# Refining a minibinder against a streptococcal MerR regulator

The target is a MerR family transcriptional regulator from Streptococcus. Its binding site is mostly helical, with a few loop residues, and mixes charged, polar and hydrophobic side chains.

Target sequence: MSETKKYTITEVSQKYDINPNTLRYYERIGLLPEIPRQSNGNRYFTDDLNKWLEMIICLRHSGIPIEALIDYCQLLMQGDQTVEAREALLREQLAVLVQKQKNLQRSIDRLTRKISLYESGEILNKDTYYEEYGIIFDEDGSWKERLDDFEN

Starting binder, 70 residues: NLPITEEEAKKLVDNFIDYLSEEYGLTPGQAKTLREMSEILAQLAKDEGKDYDEVIELINELFEAYMENQ

The two are predicted to dock like this:
Amino acid sequence: MSETKKYTITEVSQKYDINPNTLRYYERIGLLPEIPRQSNGNRYFTDDLNKWLEMIICLRHSGIPIEALIDYCQLLMQGDQTVEAREALLREQLAVLVQKQKNLQRSIDRLTRKISLYESGEILNKDTYYEEYGIIFDEDGSWKERLDDFEN
Amino acid sequence: NLPITEEEAKKLVDNFIDYLSEEYGLTPGQAKTLREMSEILAQLAKDEGKDYDEVIELINELFEAYMENQ
């Protein structure tokens, strides 16, 4: 039987670049299971608990909100009876991220198109300029707005 | 990583300061001061687009600096 290696909270903190206060806070809010303690009362991590922490770090880097991740961890701690609930939670979070990605892409496309008008010089065409901004400034700093409706 | 939301930032400050207060035996005055400072810090970090992990680390840095001067 291989011996279980024990890591101090300081060693884990240095390995994963996470403040010891944050690691203890993760235990408090349910992101980590109860961390075992030595006879002197000091917390210690094991290879298995480090794998759990690595899972948490990975999911956090994937953009899952902390509250959803806490719910996920609580379901995990209940064992196999929650597999369907865990899958549903992850799918819900994926759908949220996909929608945010789509919204970001729309913004990128809009900005990319606007930049291309400058690069090509097409922005100097007055009809194009009115379409983009609705207002054109004259040489003296005065401006003129397009009077048509802008609703699309 | 997604930027921290307003709701997430407020919850983080409340919960983490409560944790620090219990862990380090902070007086009510110390906890109030740290909460007020952390609320300002979290709002500024949110406005800069920081994520949850970045905000909690900033609060840890604030806490360490505050406790060094106690």

The structures and changes in binding described here all come from computation, not measurement. Each candidate adds substitutions to the parent sequence, the best binder so far, and is compared with it.

## Candidate 1

Does E7R + E23D leave predicted binding unchanged? No, it goes up, and both substitutions are kept. In binder helix 1, Glu23 only grazes target Arg24, whereas the shorter Asp23 forms a salt bridge with it. Position 7 has no stable target contact before or after. The new charge pair is a plausible cause, though it is not tested alone.

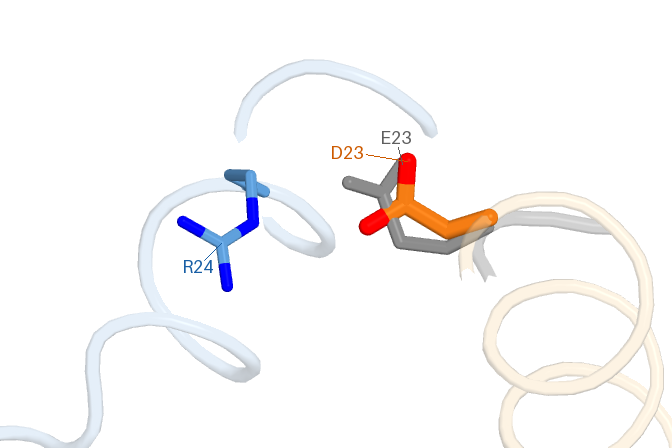
E23D beside target Arg24, with the old side chain gray, the new one orange and target residues blue. Each close-up shows one of several predicted models, with close polar atoms joined by dashes; only those that persist from model to model count as bonds in the text.

## Candidate 2

Would L2E + I56M be a predicted gain or loss? A loss, so the parent sequence stays. Glu2, in a binder loop, keeps leucine's packing against target Lys100 and adds a salt bridge. In helix 3, Met56 rests on target Thr22 and Tyr25 as isoleucine does, but binder Leu12 loses contact with Tyr25. Flexible methionine may support this patch less well than branched isoleucine.

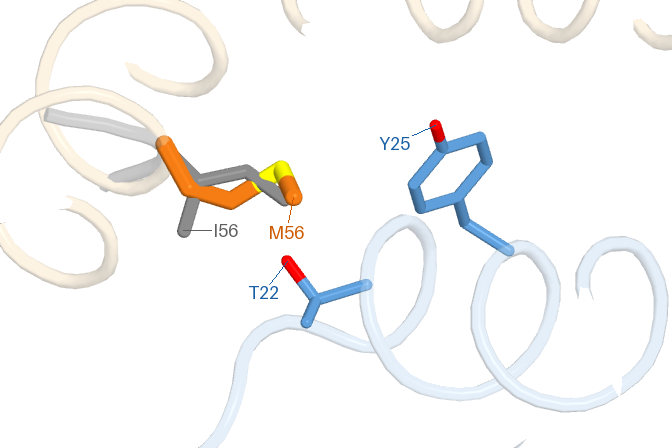
I56M with target Thr22 and Tyr25.

## Candidate 3

Is L20V + Y52H predicted to be better, worse or a tie? Far worse, with no reliable placement on the target. In the parent sequence, Leu20 lies against target Asn21 and Tyr52 against target Ile66. Both replacements are smaller and may leave gaps.

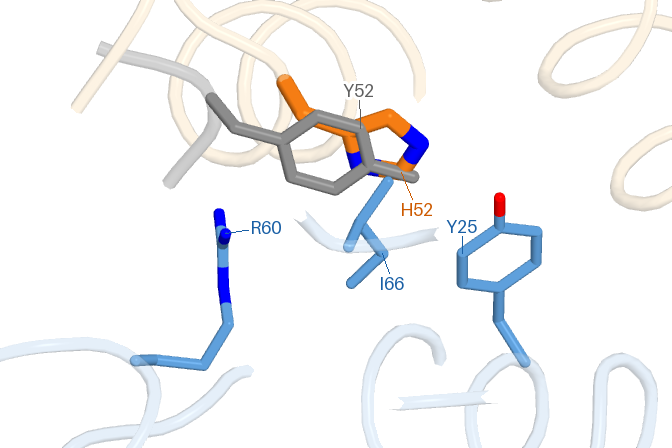
Y52H with target Tyr25, Arg60 and Ile66.

## Candidate 4

Is L12V + Y24F expected to increase affinity? No, a large decrease is expected, and the binding arrangement becomes uncertain. Valine shortens the side chain that meets target Tyr25. Phenylalanine lacks the hydroxyl that binder Tyr24 can use to hydrogen-bond with target Asn21 and Arg24. Either change could be responsible.

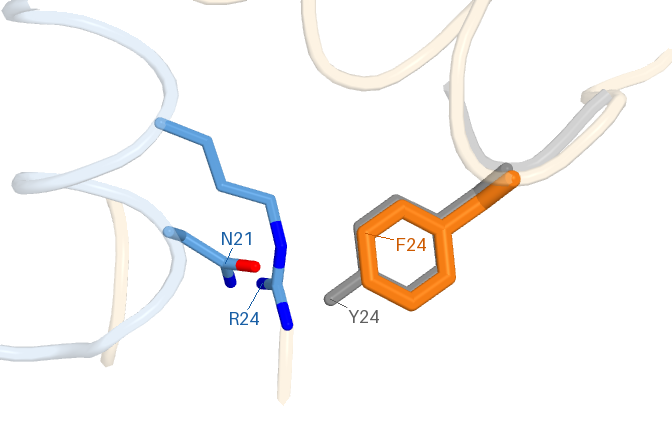
Y24F with target Asn21 and Arg24.

## Candidate 5

Does N15I + Y19V leave modelled binding unchanged? No, it rises, and this becomes the parent sequence. Binder Asn15 touches only target Tyr25, while Ile15 also reaches Arg28 and Ile29, so a hydrophobic side chain seems to suit this surface. Val19 still packs against target Arg24 and Arg28, but gives up tyrosine's contacts with Asn21 and Tyr25 and its hydrogen bond to Arg24.

Elsewhere, binder Asp23 gains packing on target Arg24 and a salt bridge to Arg43, and binder Tyr52 hydrogen-bonds to target Tyr25. These gains may outweigh the loss of binder Lys11's contacts with target Glu67 and binder Tyr24's hydrogen bond to target Arg24.

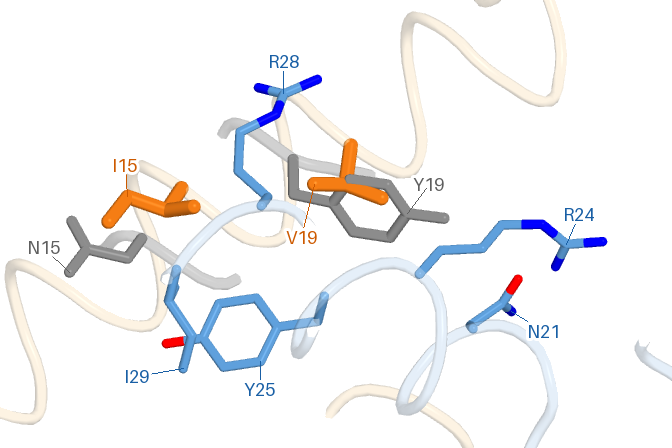
N15I + Y19V with target Asn21, Arg24, Tyr25, Arg28 and Ile29.

## Candidate 6

Would F16Q + I56M be a gain or a loss in computed binding? A loss. Binder Phe16, in helix 1, packs against target Asn21 and Tyr25. Gln16 keeps the Tyr25 contact and hydrogen-bonds to the Asn21 backbone, which may not make up for the missing ring. Met56 retains isoleucine's partners, but again appears in a rejected candidate.

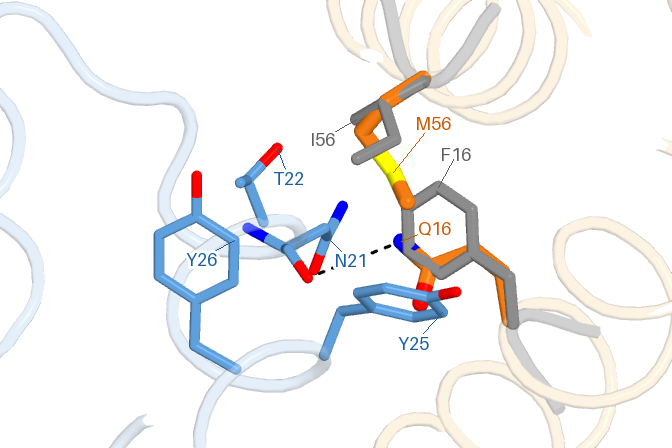
F16Q + I56M with target Asn21, Thr22, Tyr25 and Tyr26.

## Candidate 7

Does D23G + Y24D come out better, worse or tied in the prediction? Far worse, without a dependable model of the complex. Glycine removes the acid that pairs with target Arg24 and Arg43 and may loosen helix 1. Aspartate cannot reproduce the tyrosine ring's packing on target Asn21.

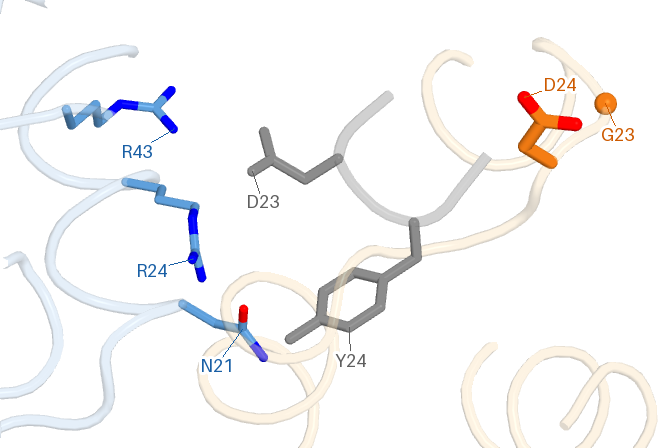
D23G + Y24D laid onto the earlier design's pose, with target Asn21, Arg24 and Arg43.

## Candidate 8

Is R7E + V19Y expected to raise affinity? No, a steep fall is expected, and no clear binding position emerges. In the current parent sequence, Arg7 forms a salt bridge with target Glu67, which glutamate would repel. Both substitutions restore starting residues, so if Tyr19 is the problem, it may be that the ring no longer fits beside binder Ile15.

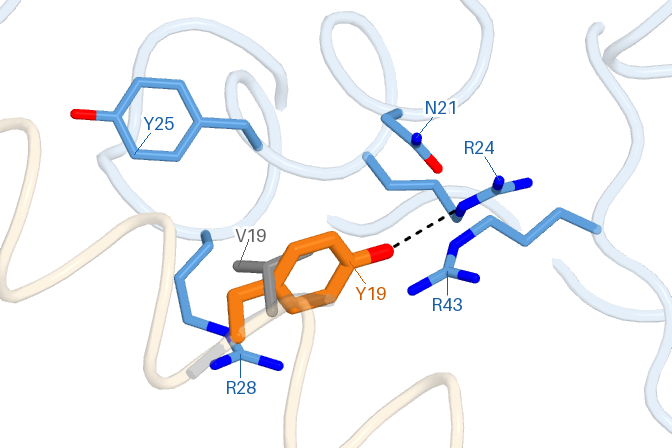
V19Y with target Asn21, Arg24, Tyr25, Arg28 and Arg43.

## Candidate 9

Does L2N + F63L leave predicted binding as it is? No, it goes down. Binder Leu2 now only brushes target Lys100, whereas Asn2 hydrogen-bonds to it and to the backbone of target Gly63. Binder Asn60 also gains a hydrogen bond to target Asn21, which position 63 in helix 3 scarcely reaches with either side chain. The contacts do not explain the decline.

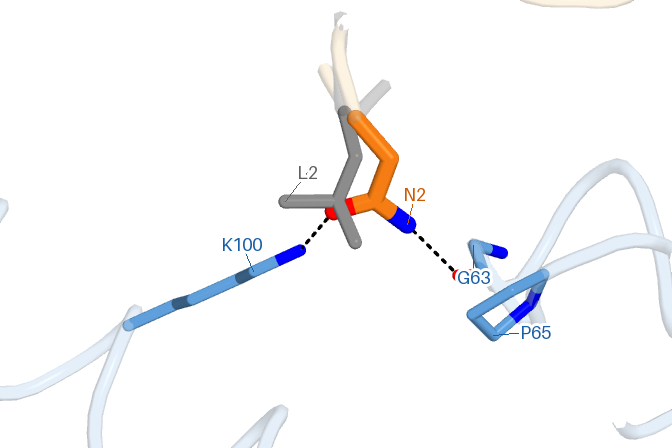
L2N with target Gly63, Pro65 and Lys100.

## Candidate 10

Would L2E + E8Q be a predicted gain or loss? A gain, and both are carried forward. Binder Glu2 turns a marginal contact with target Lys100 into a salt bridge. In helix 1, Glu8 sits near the like-charged target Glu67, while neutral Gln8 packs against it and forms a hydrogen bond. Both substitutions suit the local charges, though their shares are unknown. L2E's presence here also casts more suspicion on I56M in candidate 2.

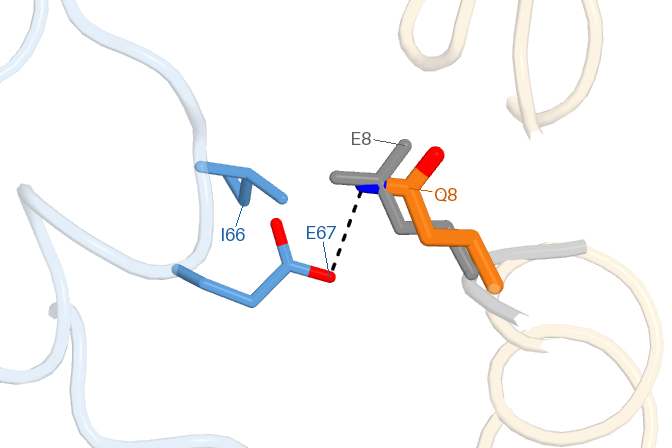
E8Q with target Ile66 and Glu67.

## Candidate 11

Is D23E + I40V modelled as better, worse or a tie? Better, giving a new parent sequence. Binder Glu23 keeps aspartate's salt bridges to target Arg24 and Arg43, and binder Tyr24 regains its hydrogen bond to target Arg24. Position 40, in helix 2, has no lasting target contact either way. Since candidate 1 improves with the opposite swap at 23, the preferred length of the acid may depend on its neighbors.

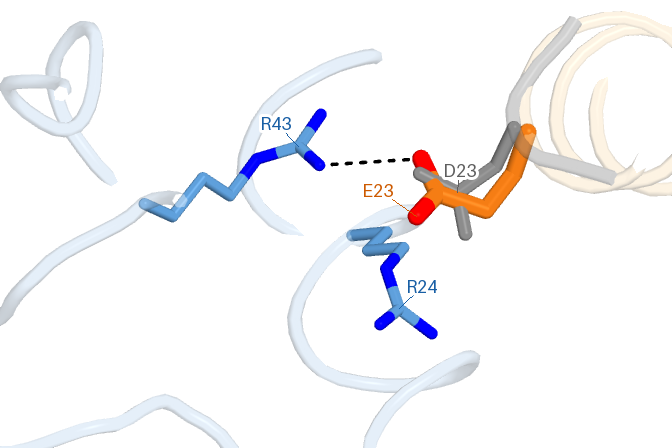
D23E with target Arg24 and Arg43.

## Candidate 12

Is F16Y + Y52H expected to increase affinity? No, a large drop is expected. Binder Tyr16 still packs on target Asn21 and Tyr25, and His52 keeps the packing on target Tyr25 and Ile66 and the hydrogen bond to Tyr25. Binder Tyr24 loses its bond to target Arg24, but that hardly explains so large a drop. Both substitutions add polarity, which this patch may tolerate poorly.

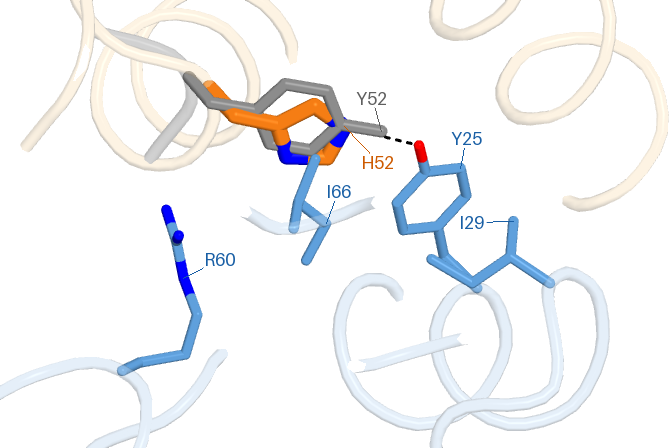
Y52H with target Tyr25, Ile29, Arg60 and Ile66.

## Candidate 13

Does E57Q + F63M leave computed binding unchanged? No, it falls sharply. Before and after, binder position 57 has no consistent target contact and position 63 only skims target Asn21. Yet hydrogen bonds disappear between binder Tyr24 and target Arg24, and between binder Glu64 and target Asn19. An indirect shift of helix 3 is one possible cause.

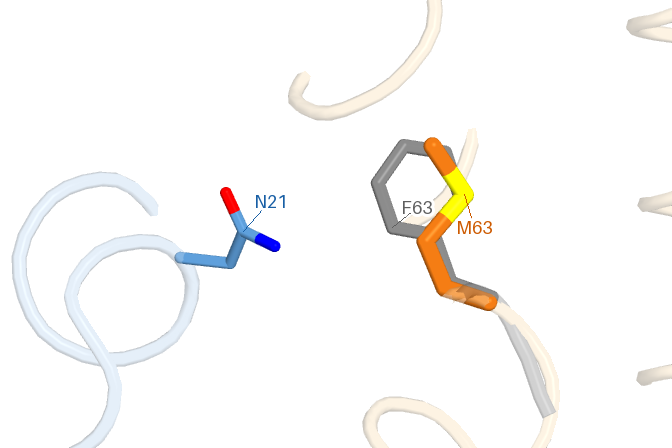
F63M with target Asn21.

## Candidate 14

Would F16Y + I56L be a gain or a loss for predicted binding? A loss. Binder Tyr16 again keeps phenylalanine's partners, and binder Tyr24 again loses its hydrogen bond to target Arg24. Leu56 touches target Tyr25 but no longer Thr22, suggesting that isoleucine's branching fits this spot better.

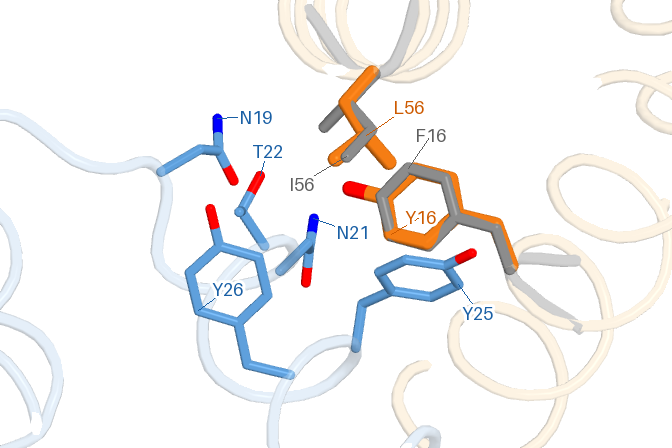
F16Y + I56L with target Asn19, Asn21, Thr22, Tyr25 and Tyr26.

## Candidate 15

Is Q8R + Y24T predicted to be better, worse or tied? Far worse. Binder Arg8 trades glutamine's hydrogen bond to target Glu67 for a salt bridge, and binder Phe16 gains contact with target Thr22. However, the short Thr24 hardly reaches target Asn21 and loses tyrosine's hydrogen bonds to target Asn21 and Arg24. That loss is the likelier cause.

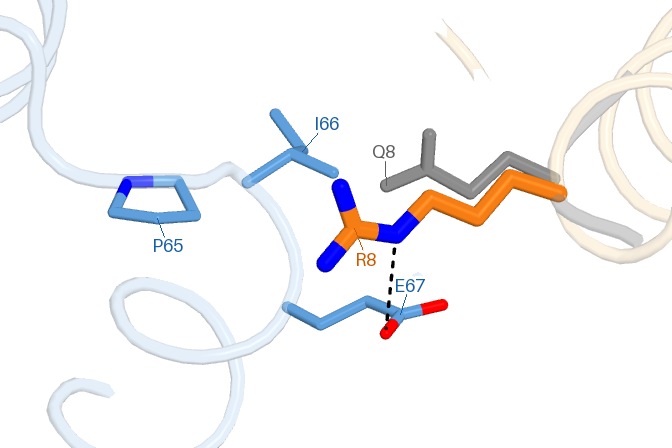
Q8R with target Pro65, Ile66 and Glu67.

## Candidate 16

Is F16R + E22D expected to improve affinity? No, a large decrease is expected, with no trustworthy placement of the binder. Arg16 replaces the ring against target Asn21 and Tyr25 with a positive charge, near an arginine-rich surface. Binder Asp22 may also be too short to keep glutamate's salt bridge to target Arg28.

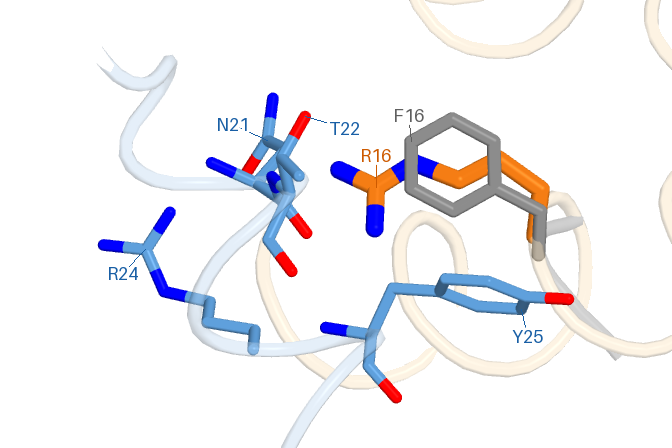
F16R laid onto the earlier design's pose, with target Asn21, Thr22, Arg24 and Tyr25.

## The resulting design

Candidate 11 is the best overall, with a confidently modelled interface and far better predicted binding than the start. It carries L2E + E7R + E8Q + N15I + Y19V + I40V, with position 23 back at glutamate.

Final sequence: NEPITERQAKKLVDIFIDVLSEEYGLTPGQAKTLREMSEVLAQLAKDEGKDYDEVIELINELFEAYMENQ

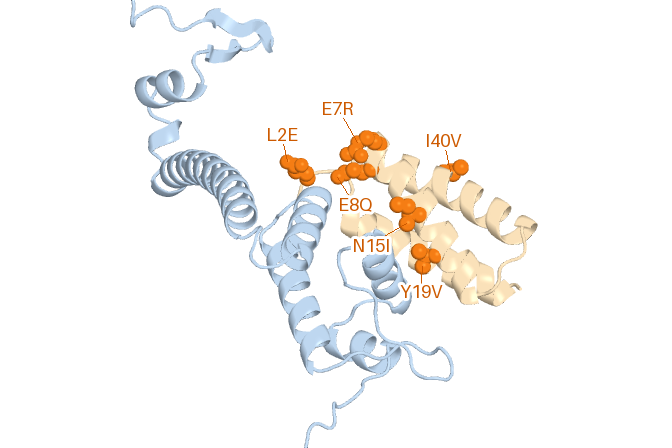
The final complex, with the target pale blue, the binder pale orange and side chains that differ from the start as orange spheres.

## What this target wants

The predictions favor hydrophobic packing around target Tyr25, supplied by binder Leu12, Ile15, Phe16, Tyr52 and Ile56, with Val19 and Leu20 continuing along the same target helix. Binder Tyr24 offers both a ring and hydrogen bonding near target Asn21 and Arg24, while binder Asn60 and Glu64 hydrogen-bond to target Thr22 and Asn19, respectively.

Around this center, the predictions favor complementary charges. Acids at binder position 2 face target Lys100, at 22 face Arg28, at 23 face Arg24 and Arg43, and at 53 face Arg60. Binder Arg7 and neutral Gln8 suit target Glu67.

They disfavor acids at binder positions 7 and 8, and every candidate replacing binder Phe16, Tyr24, Tyr52, Ile56 or Phe63 fares worse, even when new polar contacts appear. Because substitutions always come in pairs, these preferences remain inferences.